# Reshaping a nanobody against an HTH HARE-type domain

The nanobody covers a largely helical surface of an HTH HARE-type domain-containing protein from Halioglobus, where methionine, leucine and tryptophan form a nonpolar patch bordered by charged residues. All structures and binding effects here are computed predictions, plausible but never measured.

Target sequence: MNHPLLTVTDKVMNMIRSMVCLAMRVAHRRGATSDEIADFLSDWAPDSPGVYHTGLIERALEDLMSEGKVFQAGARWYLAGAVR

Starting nanobody: EVQLQASGGGLVQAGGSLRLSCAASRSISDLFAMGWYRQAPGKQRELVASITSGGNTIYPDSVKGRFAISRDNAENTVYLQMNSLKPEDTAVYYCNTQDFDVRDFWGQGTQVTVSS

This is the structural model for those sequences.
């Protein structure tokens, strides 16, 4: 009976994943922690307050890693190789 | 699938300006972001400018204040205005789109060479 909540959550996660990927590309080869990404997105795109929680950022990073777009070394996340 | 046509590269003296254009084969309003990346010899491709579907622009510190990205949805085209060019801006510049599944589509590169 609560089907719309799942659909909204998927759209929000797709947006967060896209935003996180773009933030990682701005961070360049320095990489970033999940906290640094959350802070950057909160400053850059404040129109979505409360969406940039570290937990959601980490979920997005894990999804991107499963797709080969980022990797983790310690607490820092990095772009996987060259963009493409 | 998106096909991208980049143009406007060339040779320019330091302090000069260039404007790059990138025309897309389909509506750009359906994409998460369009942008420009560059690759200098021996270096990895790096983001130079991006504009999201919501109109937010983003730049790395190396070009902030000198480069400006804009788009024309009616022409399915994005532009990169590059001012105060420096020799370290010398690179092949690539137009890119990113969809909402974080899939990238790339144009062919256009060479920008900034002489001192």
């Amino acid at each position: 009976m609560n089907h719309p909540l799942l659909t909204v959550t998927d759209k929000v996660m797709n947006m967060i994943r896209s935003m996180v990927c773009l933030a990682m590309r701005v961070a360049h080869r320095r990489g970033a922690t999940s906290d640094e990404i959350a802070d950057f997105l909160s400053d850059w795109a404040p129109d979505s307050p409360g969406v940039y929680h570290t937990g959601l950022i980490e979920r997005a990073l894990e999804d991107l890693m499963s797709e080969g777009k980022v990797f983790q070394a310690g607490a820092r996340w990095y772009l996987a190789g060259a963009v493409r | 699938e998106v096909q991208l046509q980049a143009s406007g590269g060339g040779l320019v003296q330091a302090g000069g300006s260039l404007r790059l254009s990138c025309a897309a084969s389909r509506s750009i309003s359906d994409l998460f972001a369009m942008g420009w990346y560059r690759q200098a010899p021996g270096k990895q491709r790096e983001l130079v400018a991006s504009i999201t579907s919501g109109g937010n622009t983003i730049y790395p510190d190396s070009v902030k204040g000198r480069f400006a990205i804009s788009r024309d949805n009616a022409e399915n085209t994005v532009y990169l205005q590059m001012n105060s060019l420096k020799p370290e801006d010398t690179a092949v510049y690539y137009c890119n789109t990113q969809d909402f599944d974080v899939r990238d589509f790339w144009g062919q590169g256009t060479q920008v060479t900034v002489s001192s």

Numbering runs sequentially along each chain, without an antibody scheme. Initially, the nanobody's CDR1 loop covers target Met15, Ser18, Met19 and Leu22, CDR2 gathers around target Trp44, and CDR3 reaches target Cys21 and Lys69. Binder Tyr37, Gln98 and Asp104 converge on target Arg25.

## p.Asn56Ile/p.Asp101Ala

Q: Binder Asn56 rests on target Trp44, while Asp101 grazes target Arg17 and Glu67. Could p.Asn56Ile/p.Asp101Ala weaken the interaction?

A: Unlikely; it is predicted to strengthen it, and this mutant becomes the working design. Ile56 meets target Trp44 and Ala45, Ala101 has no lasting partner, and binder Ser50, Thr52 and Thr57 lose contacts. Isoleucine plausibly suits the nonpolar tryptophan ring, but either substitution could be responsible.

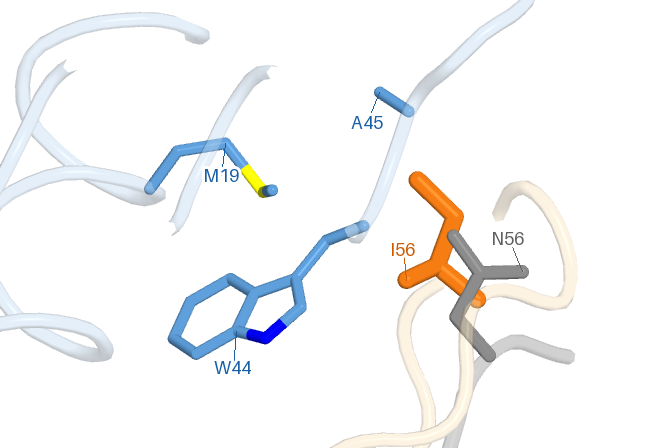
The p.Asn56Ile site, with the old side chain gray, the new one orange, and target Met19, Trp44 and Ala45 blue. Throughout, dashed lines are the polar contacts of just the one model drawn; the description keeps to bonds found in a majority of the models.

## p.Asn96Met/p.Val102Gly

Q: In CDR3, Asn96 has no regular target contact, whereas Val102 touches target Cys21 and Lys69, with a backbone hydrogen bond to the latter. Would you keep p.Asn96Met/p.Val102Gly or drop it?

A: Drop it; predicted binding suffers badly. No reliable placement emerges. Glycine may loosen the loop, or methionine may disturb its base.

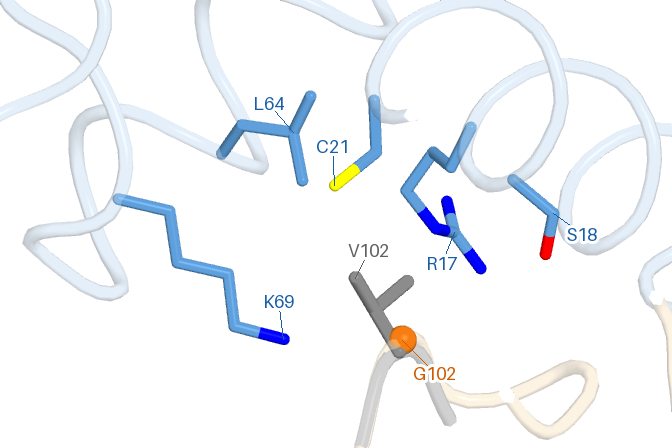
The p.Val102Gly site beside target Arg17, Cys21, Leu64 and Lys69.

## p.Asn96Asp/p.Phe100Leu

Q: Binder Asn96 lacks a steady partner, and Phe100 brushes target Asn14, Met15 and Ser18. Would swapping the working design for p.Asn96Asp/p.Phe100Leu improve our hit?

A: No, it is a large predicted setback. The complex is too uncertain for contacts to explain why.

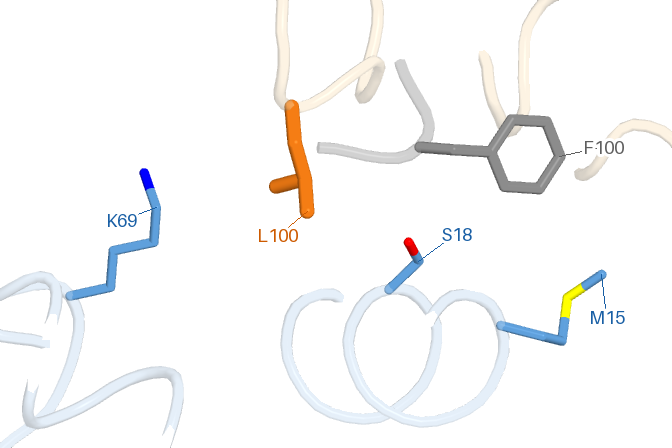
The p.Phe100Leu substitution laid onto the earlier pose, near target Met15, Ser18 and Lys69.

## p.Gln98Leu/p.Phe100Ser

Q: In CDR3, Gln98 hydrogen-bonds to target Arg25, and Phe100 skims target Asn14, Met15 and Ser18. Would p.Gln98Leu/p.Phe100Ser be a step backward?

A: No, it is a predicted step forward, and both substitutions join the working design. Leu98 lies against target Leu22, while Ser100 lightly touches target Asn14 and Ser18. Pairing two leucines may outweigh the lost hydrogen bond, though serine could also contribute.

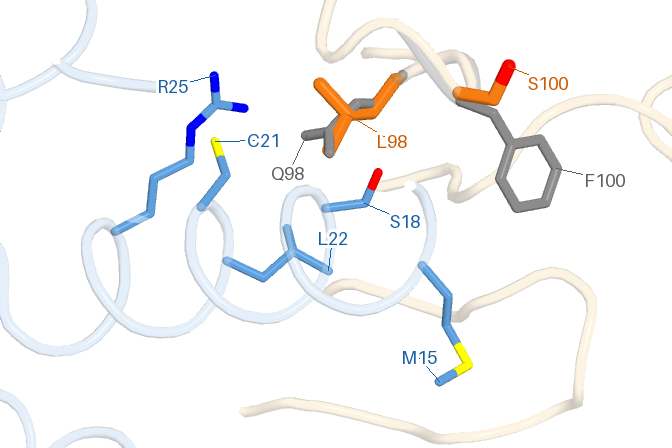
The p.Gln98Leu/p.Phe100Ser sites with target Met15, Ser18, Leu22 and Arg25.

## p.Ser50Leu

Q: Ser50 in CDR2 only just reaches target Leu22. Could p.Ser50Leu weaken the interaction?

A: Yes, it is predicted to weaken it severely. The nanobody no longer docks convincingly, perhaps because there is room here for only a small side chain.

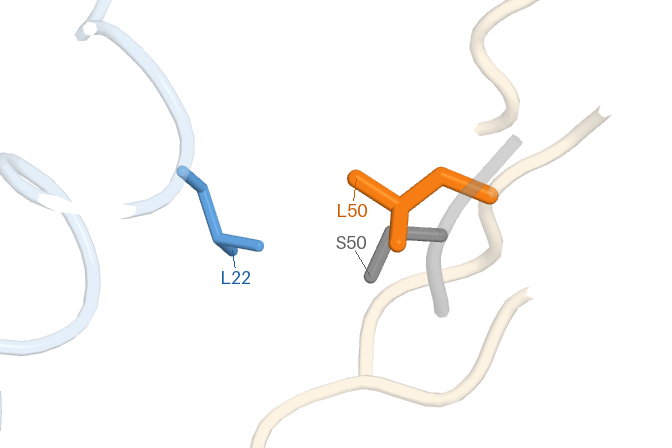
The p.Ser50Leu site next to target Leu22.

## p.Ser100Phe/p.Val102Leu

Q: Binder Ser100 grazes target Asn14 and Ser18, and Val102 nestles among target Arg17, Cys21, Leu64 and Lys69. Would you keep p.Ser100Phe/p.Val102Leu or drop it?

A: Either way; predicted binding hardly shifts, so the working design stays. Phe100 makes only glancing contacts. Leu102 meets target Arg17, Ser18 and Cys21 without valine's backbone bond to Lys69, and binder Leu98 trades target Leu22 for Arg25. Gains and losses may cancel.

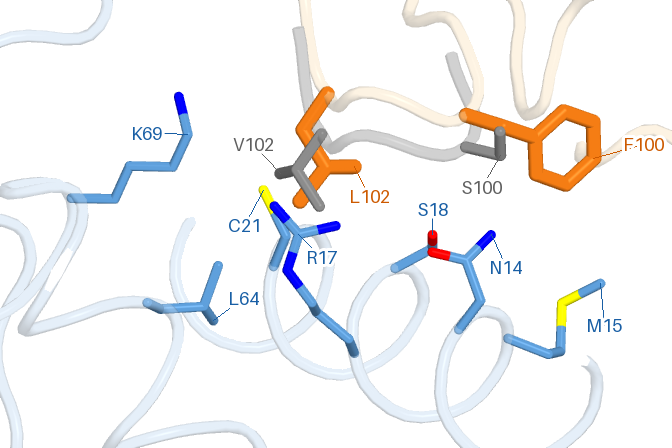
The p.Ser100Phe/p.Val102Leu sites with target Asn14, Met15, Arg17, Ser18 and Cys21.

## p.Leu98Tyr/p.Val102Ala

Q: Binder Leu98 contacts target Leu22, and Val102 contacts target Arg17, Cys21, Leu64 and Lys69. Would switching to p.Leu98Tyr/p.Val102Ala improve our hit?

A: No, the prediction is a major setback. Without a dependable structure, crowding by tyrosine and lost packing from alanine are both only guesses.

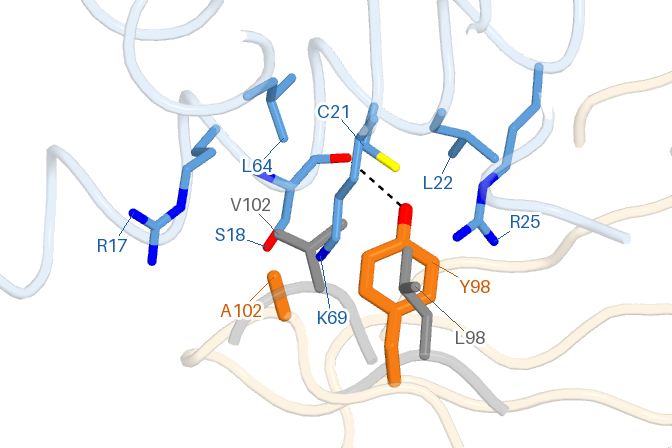
The p.Leu98Tyr/p.Val102Ala sites with target Cys21, Leu22, Arg25 and Lys69.

## p.Leu98Phe

Q: Binder Leu98 leans on target Leu22. Would p.Leu98Phe be a step backward?

A: Yes, modelled binding worsens. Phe98 spreads across target Ser18, Leu22 and Arg25, but binder Val102 loses target Leu64. The ring may nudge CDR3 out of place, so broader contact need not mean a better fit.

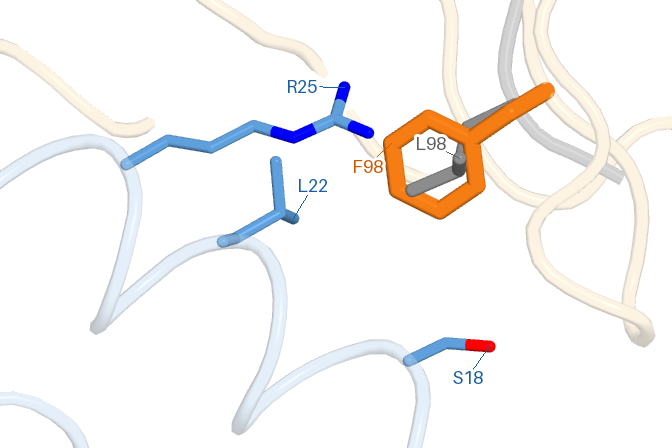
The p.Leu98Phe site against target Ser18, Leu22 and Arg25.

## p.Ile56Phe

Q: Ile56 in CDR2 sits against target Trp44. Could p.Ile56Phe weaken the interaction?

A: Yes, a much weaker interaction is expected. The nanobody docks differently, with Phe56 on target Met15 and Met19. The rigid ring probably fits poorly in isoleucine's place.

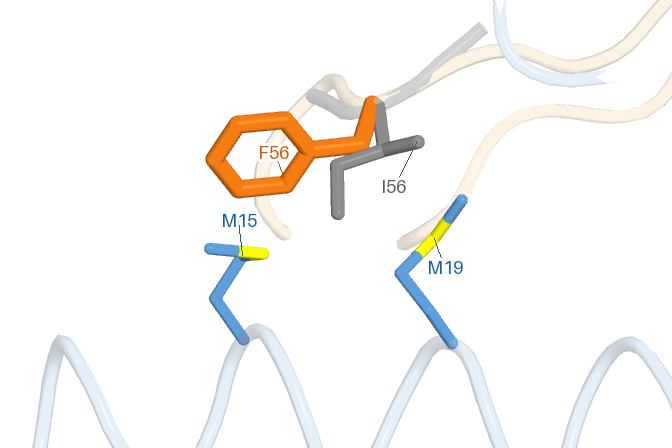
The p.Ile56Phe site near target Met15 and Met19, with the old binder laid onto the new pose.

## p.Phe32Lys/p.Ile56Met

Q: Phe32 in CDR1 covers target Met15, Ser18 and Met19, while binder Ile56 touches target Trp44. Would you keep p.Phe32Lys/p.Ile56Met or drop it?

A: Drop it; computed binding falls sharply, and no clear binding mode remains. Lysine's charge seems ill suited to a methionine-rich patch, though the flexible Met56 may share the blame.

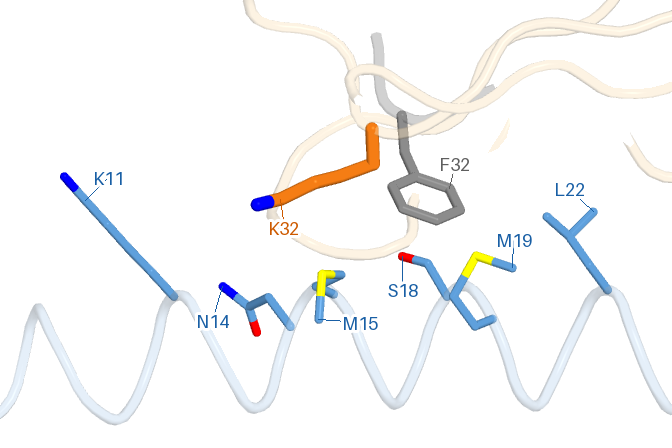
The p.Phe32Lys site with target Met15, Ser18, Met19 and Leu22.

## p.Ile58Arg/p.Asp99Leu

Q: Ile58 in CDR2 bridges target Leu22 and Trp44, and Asp99 in CDR3 brushes target Ser18. Would adopting p.Ile58Arg/p.Asp99Leu improve our hit?

A: No, it is a severe predicted setback, with the placement unresolved. Burying arginine between nonpolar residues is probably costly, but its effect cannot be separated from that of Leu99.

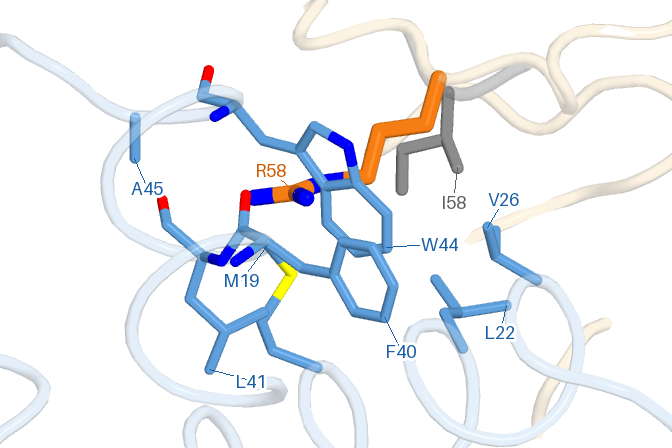
The p.Ile58Arg substitution laid onto the earlier pose, near target Leu22, Val26, Phe40 and Trp44.

## p.Phe32Gly/p.Ile58Leu

Q: Binder Phe32 lies over target Met15, Ser18 and Met19, and Ile58 over target Leu22 and Trp44. Would p.Phe32Gly/p.Ile58Leu be a step backward?

A: Yes, predicted binding worsens greatly. No trustworthy complex emerges. Glycine presumably leaves the methionine patch uncovered, and Leu58 may add to the loss.

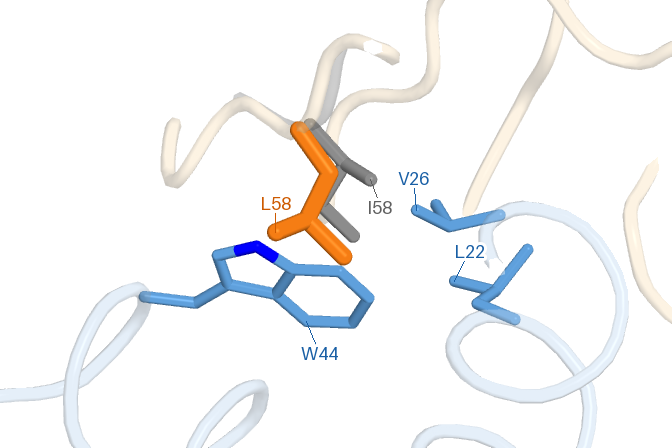
The p.Ile58Leu substitution laid onto the earlier pose, beside target Leu22, Val26 and Trp44.

## p.Ile58Leu

Q: Binder Ile58 touches target Leu22 and Trp44. Could p.Ile58Leu alone weaken the interaction?

A: Yes, it is expected to weaken it. Leu58 keeps both partners, and binder Leu47 gains target Val26, so the contacts do not explain the decline. The loss is milder than with p.Phe32Gly added, which suggests that Phe32 matters in its own right.

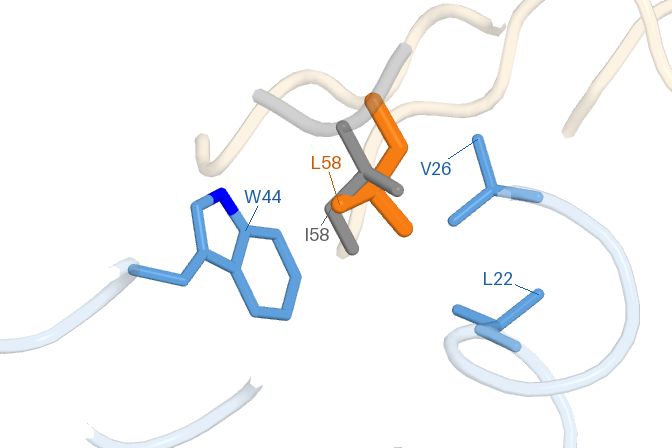
The p.Ile58Leu site with target Leu22, Val26 and Trp44.

## p.Ser50Trp

Q: Binder Ser50 makes faint contact with target Leu22. Would you keep p.Ser50Trp or drop it?

A: Drop it; modelled binding suffers heavily, and the nanobody finds no settled position. As with leucine here, excess bulk is the likely cause.

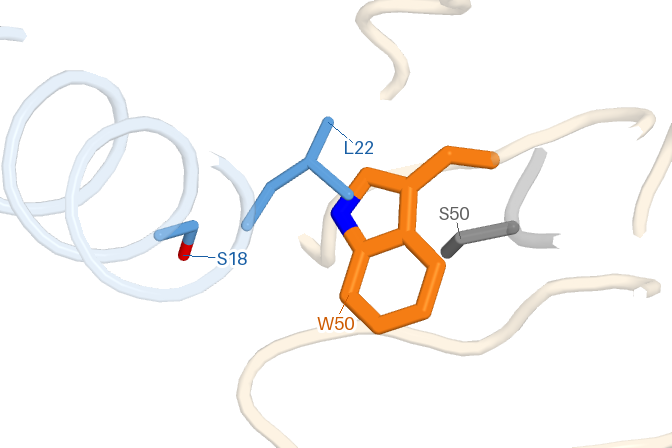
The p.Ser50Trp site near target Ser18 and Leu22.

## p.Ile58Leu/p.Val102Gly

Q: Binder Ile58 meets target Leu22 and Trp44, and Val102 meets target Arg17, Cys21, Leu64 and Lys69. Would moving to p.Ile58Leu/p.Val102Gly improve our hit?

A: No, it is a predicted setback. Leu58 retains its partners, but Gly102 merely grazes target Lys69. Binder Phe32 loses target Met15, while Leu47 gains target Val26. The decline resembles that of p.Ile58Leu alone, so glycine's own cost is unclear, and the earlier collapse of p.Asn96Met/p.Val102Gly may owe something to Met96.

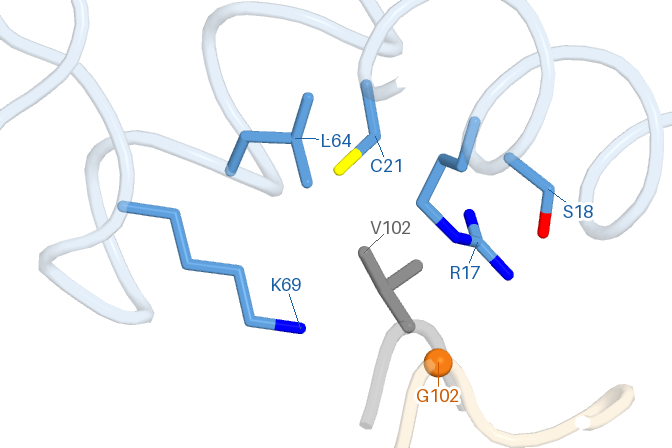
The p.Val102Gly site among target Arg17, Cys21, Leu64 and Lys69.

## p.Val102Arg

Q: Binder Val102 sits among target Arg17, Cys21, Leu64 and Lys69, with a backbone hydrogen bond to that lysine. Would p.Val102Arg be a step backward?

A: No, it is a computed step forward and becomes the working design. Arg102 forms a salt bridge with target Glu67, hydrogen-bonds to Asn14 and Ser18, lies along Arg17, Ser18 and Cys21, and keeps the backbone bond. Binder Ser100 gains a backbone hydrogen bond to target Asn14, while Phe32 loses target Met15. Arginine's long stem probably preserves packing while its tip reaches polar partners, outweighing repulsion from target Arg17.

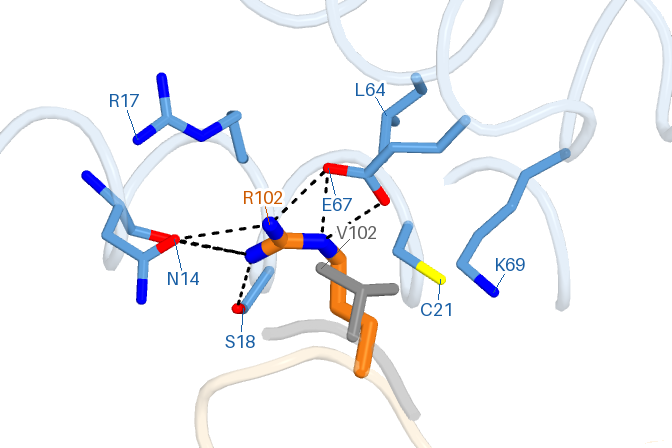
The p.Val102Arg site with target Asn14, Arg17, Ser18, Cys21, Glu67 and Lys69.

## p.Leu98Glu

Q: Binder Leu98 rests against target Leu22, near Arg25. Could p.Leu98Glu weaken the interaction?

A: Yes, the predicted weakening is large. Glu98 hydrogen-bonds to target Ser18 and forms no salt bridge with Arg25. Binder Arg102 loses its own bond to that serine, settling against target Asn14 and near the positive Lys69. Binder Tyr37 and Ile56 lose target Val83 and Met19, respectively. An unpaired charge likely substitutes poorly for nonpolar packing.

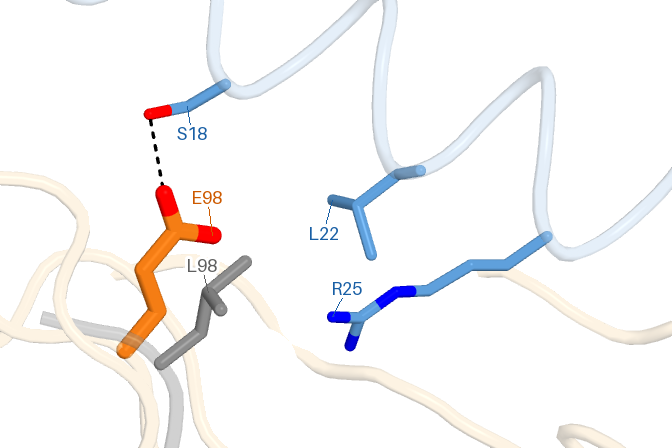
The p.Leu98Glu site beside target Ser18, Leu22 and Arg25.

## p.Phe32Leu/p.Arg102Lys

Q: Binder Phe32 covers target Ser18, Met19 and Leu22, while Arg102 bonds with target Asn14, Ser18, Glu67 and Lys69. Would you keep p.Phe32Leu/p.Arg102Lys or drop it?

A: Drop it; predicted binding deteriorates steeply, leaving no credible arrangement. Leucine offers less surface than phenylalanine, and lysine fewer hydrogen-bonding options than arginine. Either could be the cause.

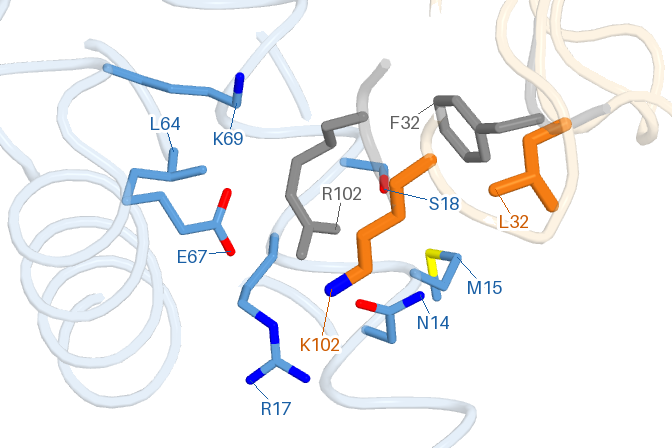
The p.Phe32Leu/p.Arg102Lys mutant laid onto the earlier pose, near target Asn14, Met15, Ser18 and Glu67.

## The resulting design

The best design overall carries p.Asn56Ile/p.Gln98Leu/p.Phe100Ser/p.Asp101Ala/p.Val102Arg. It is predicted to bind far better than the starting nanobody, with a confidently modelled interface.

Its sequence: EVQLQASGGGLVQAGGSLRLSCAASRSISDLFAMGWYRQAPGKQRELVASITSGGITIYPDSVKGRFAISRDNAENTVYLQMNSLKPEDTAVYYCNTLDSARRDFWGQGTQVTVSS

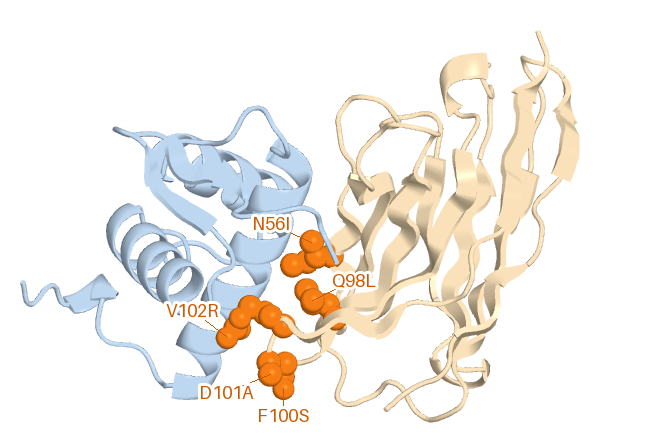
The whole complex, with the target pale blue, the binder pale orange, and side chains that differ from the start as orange spheres.

## What this target wants from a binder

The predictions favor closely fitted nonpolar side chains over target Met19, Leu22 and Trp44: phenylalanine at binder position 32, isoleucine at 56 and 58, and leucine at 98. At the polar rim they favor arginine at 102, which reaches target Asn14, Ser18 and Glu67. Binder Tyr37 and Asp104 hold target Arg25, and framework residues meet target His28, Arg29, Val83 and Arg84, although no mutant tests these contacts.

The predictions disfavor bulk at binder position 50, phenylalanine at 56 or 98, glutamate at 98, and even leucine at 58. Replacing Phe32 or Asn96, or putting a charge at 58, also looks risky, though that evidence comes from paired substitutions.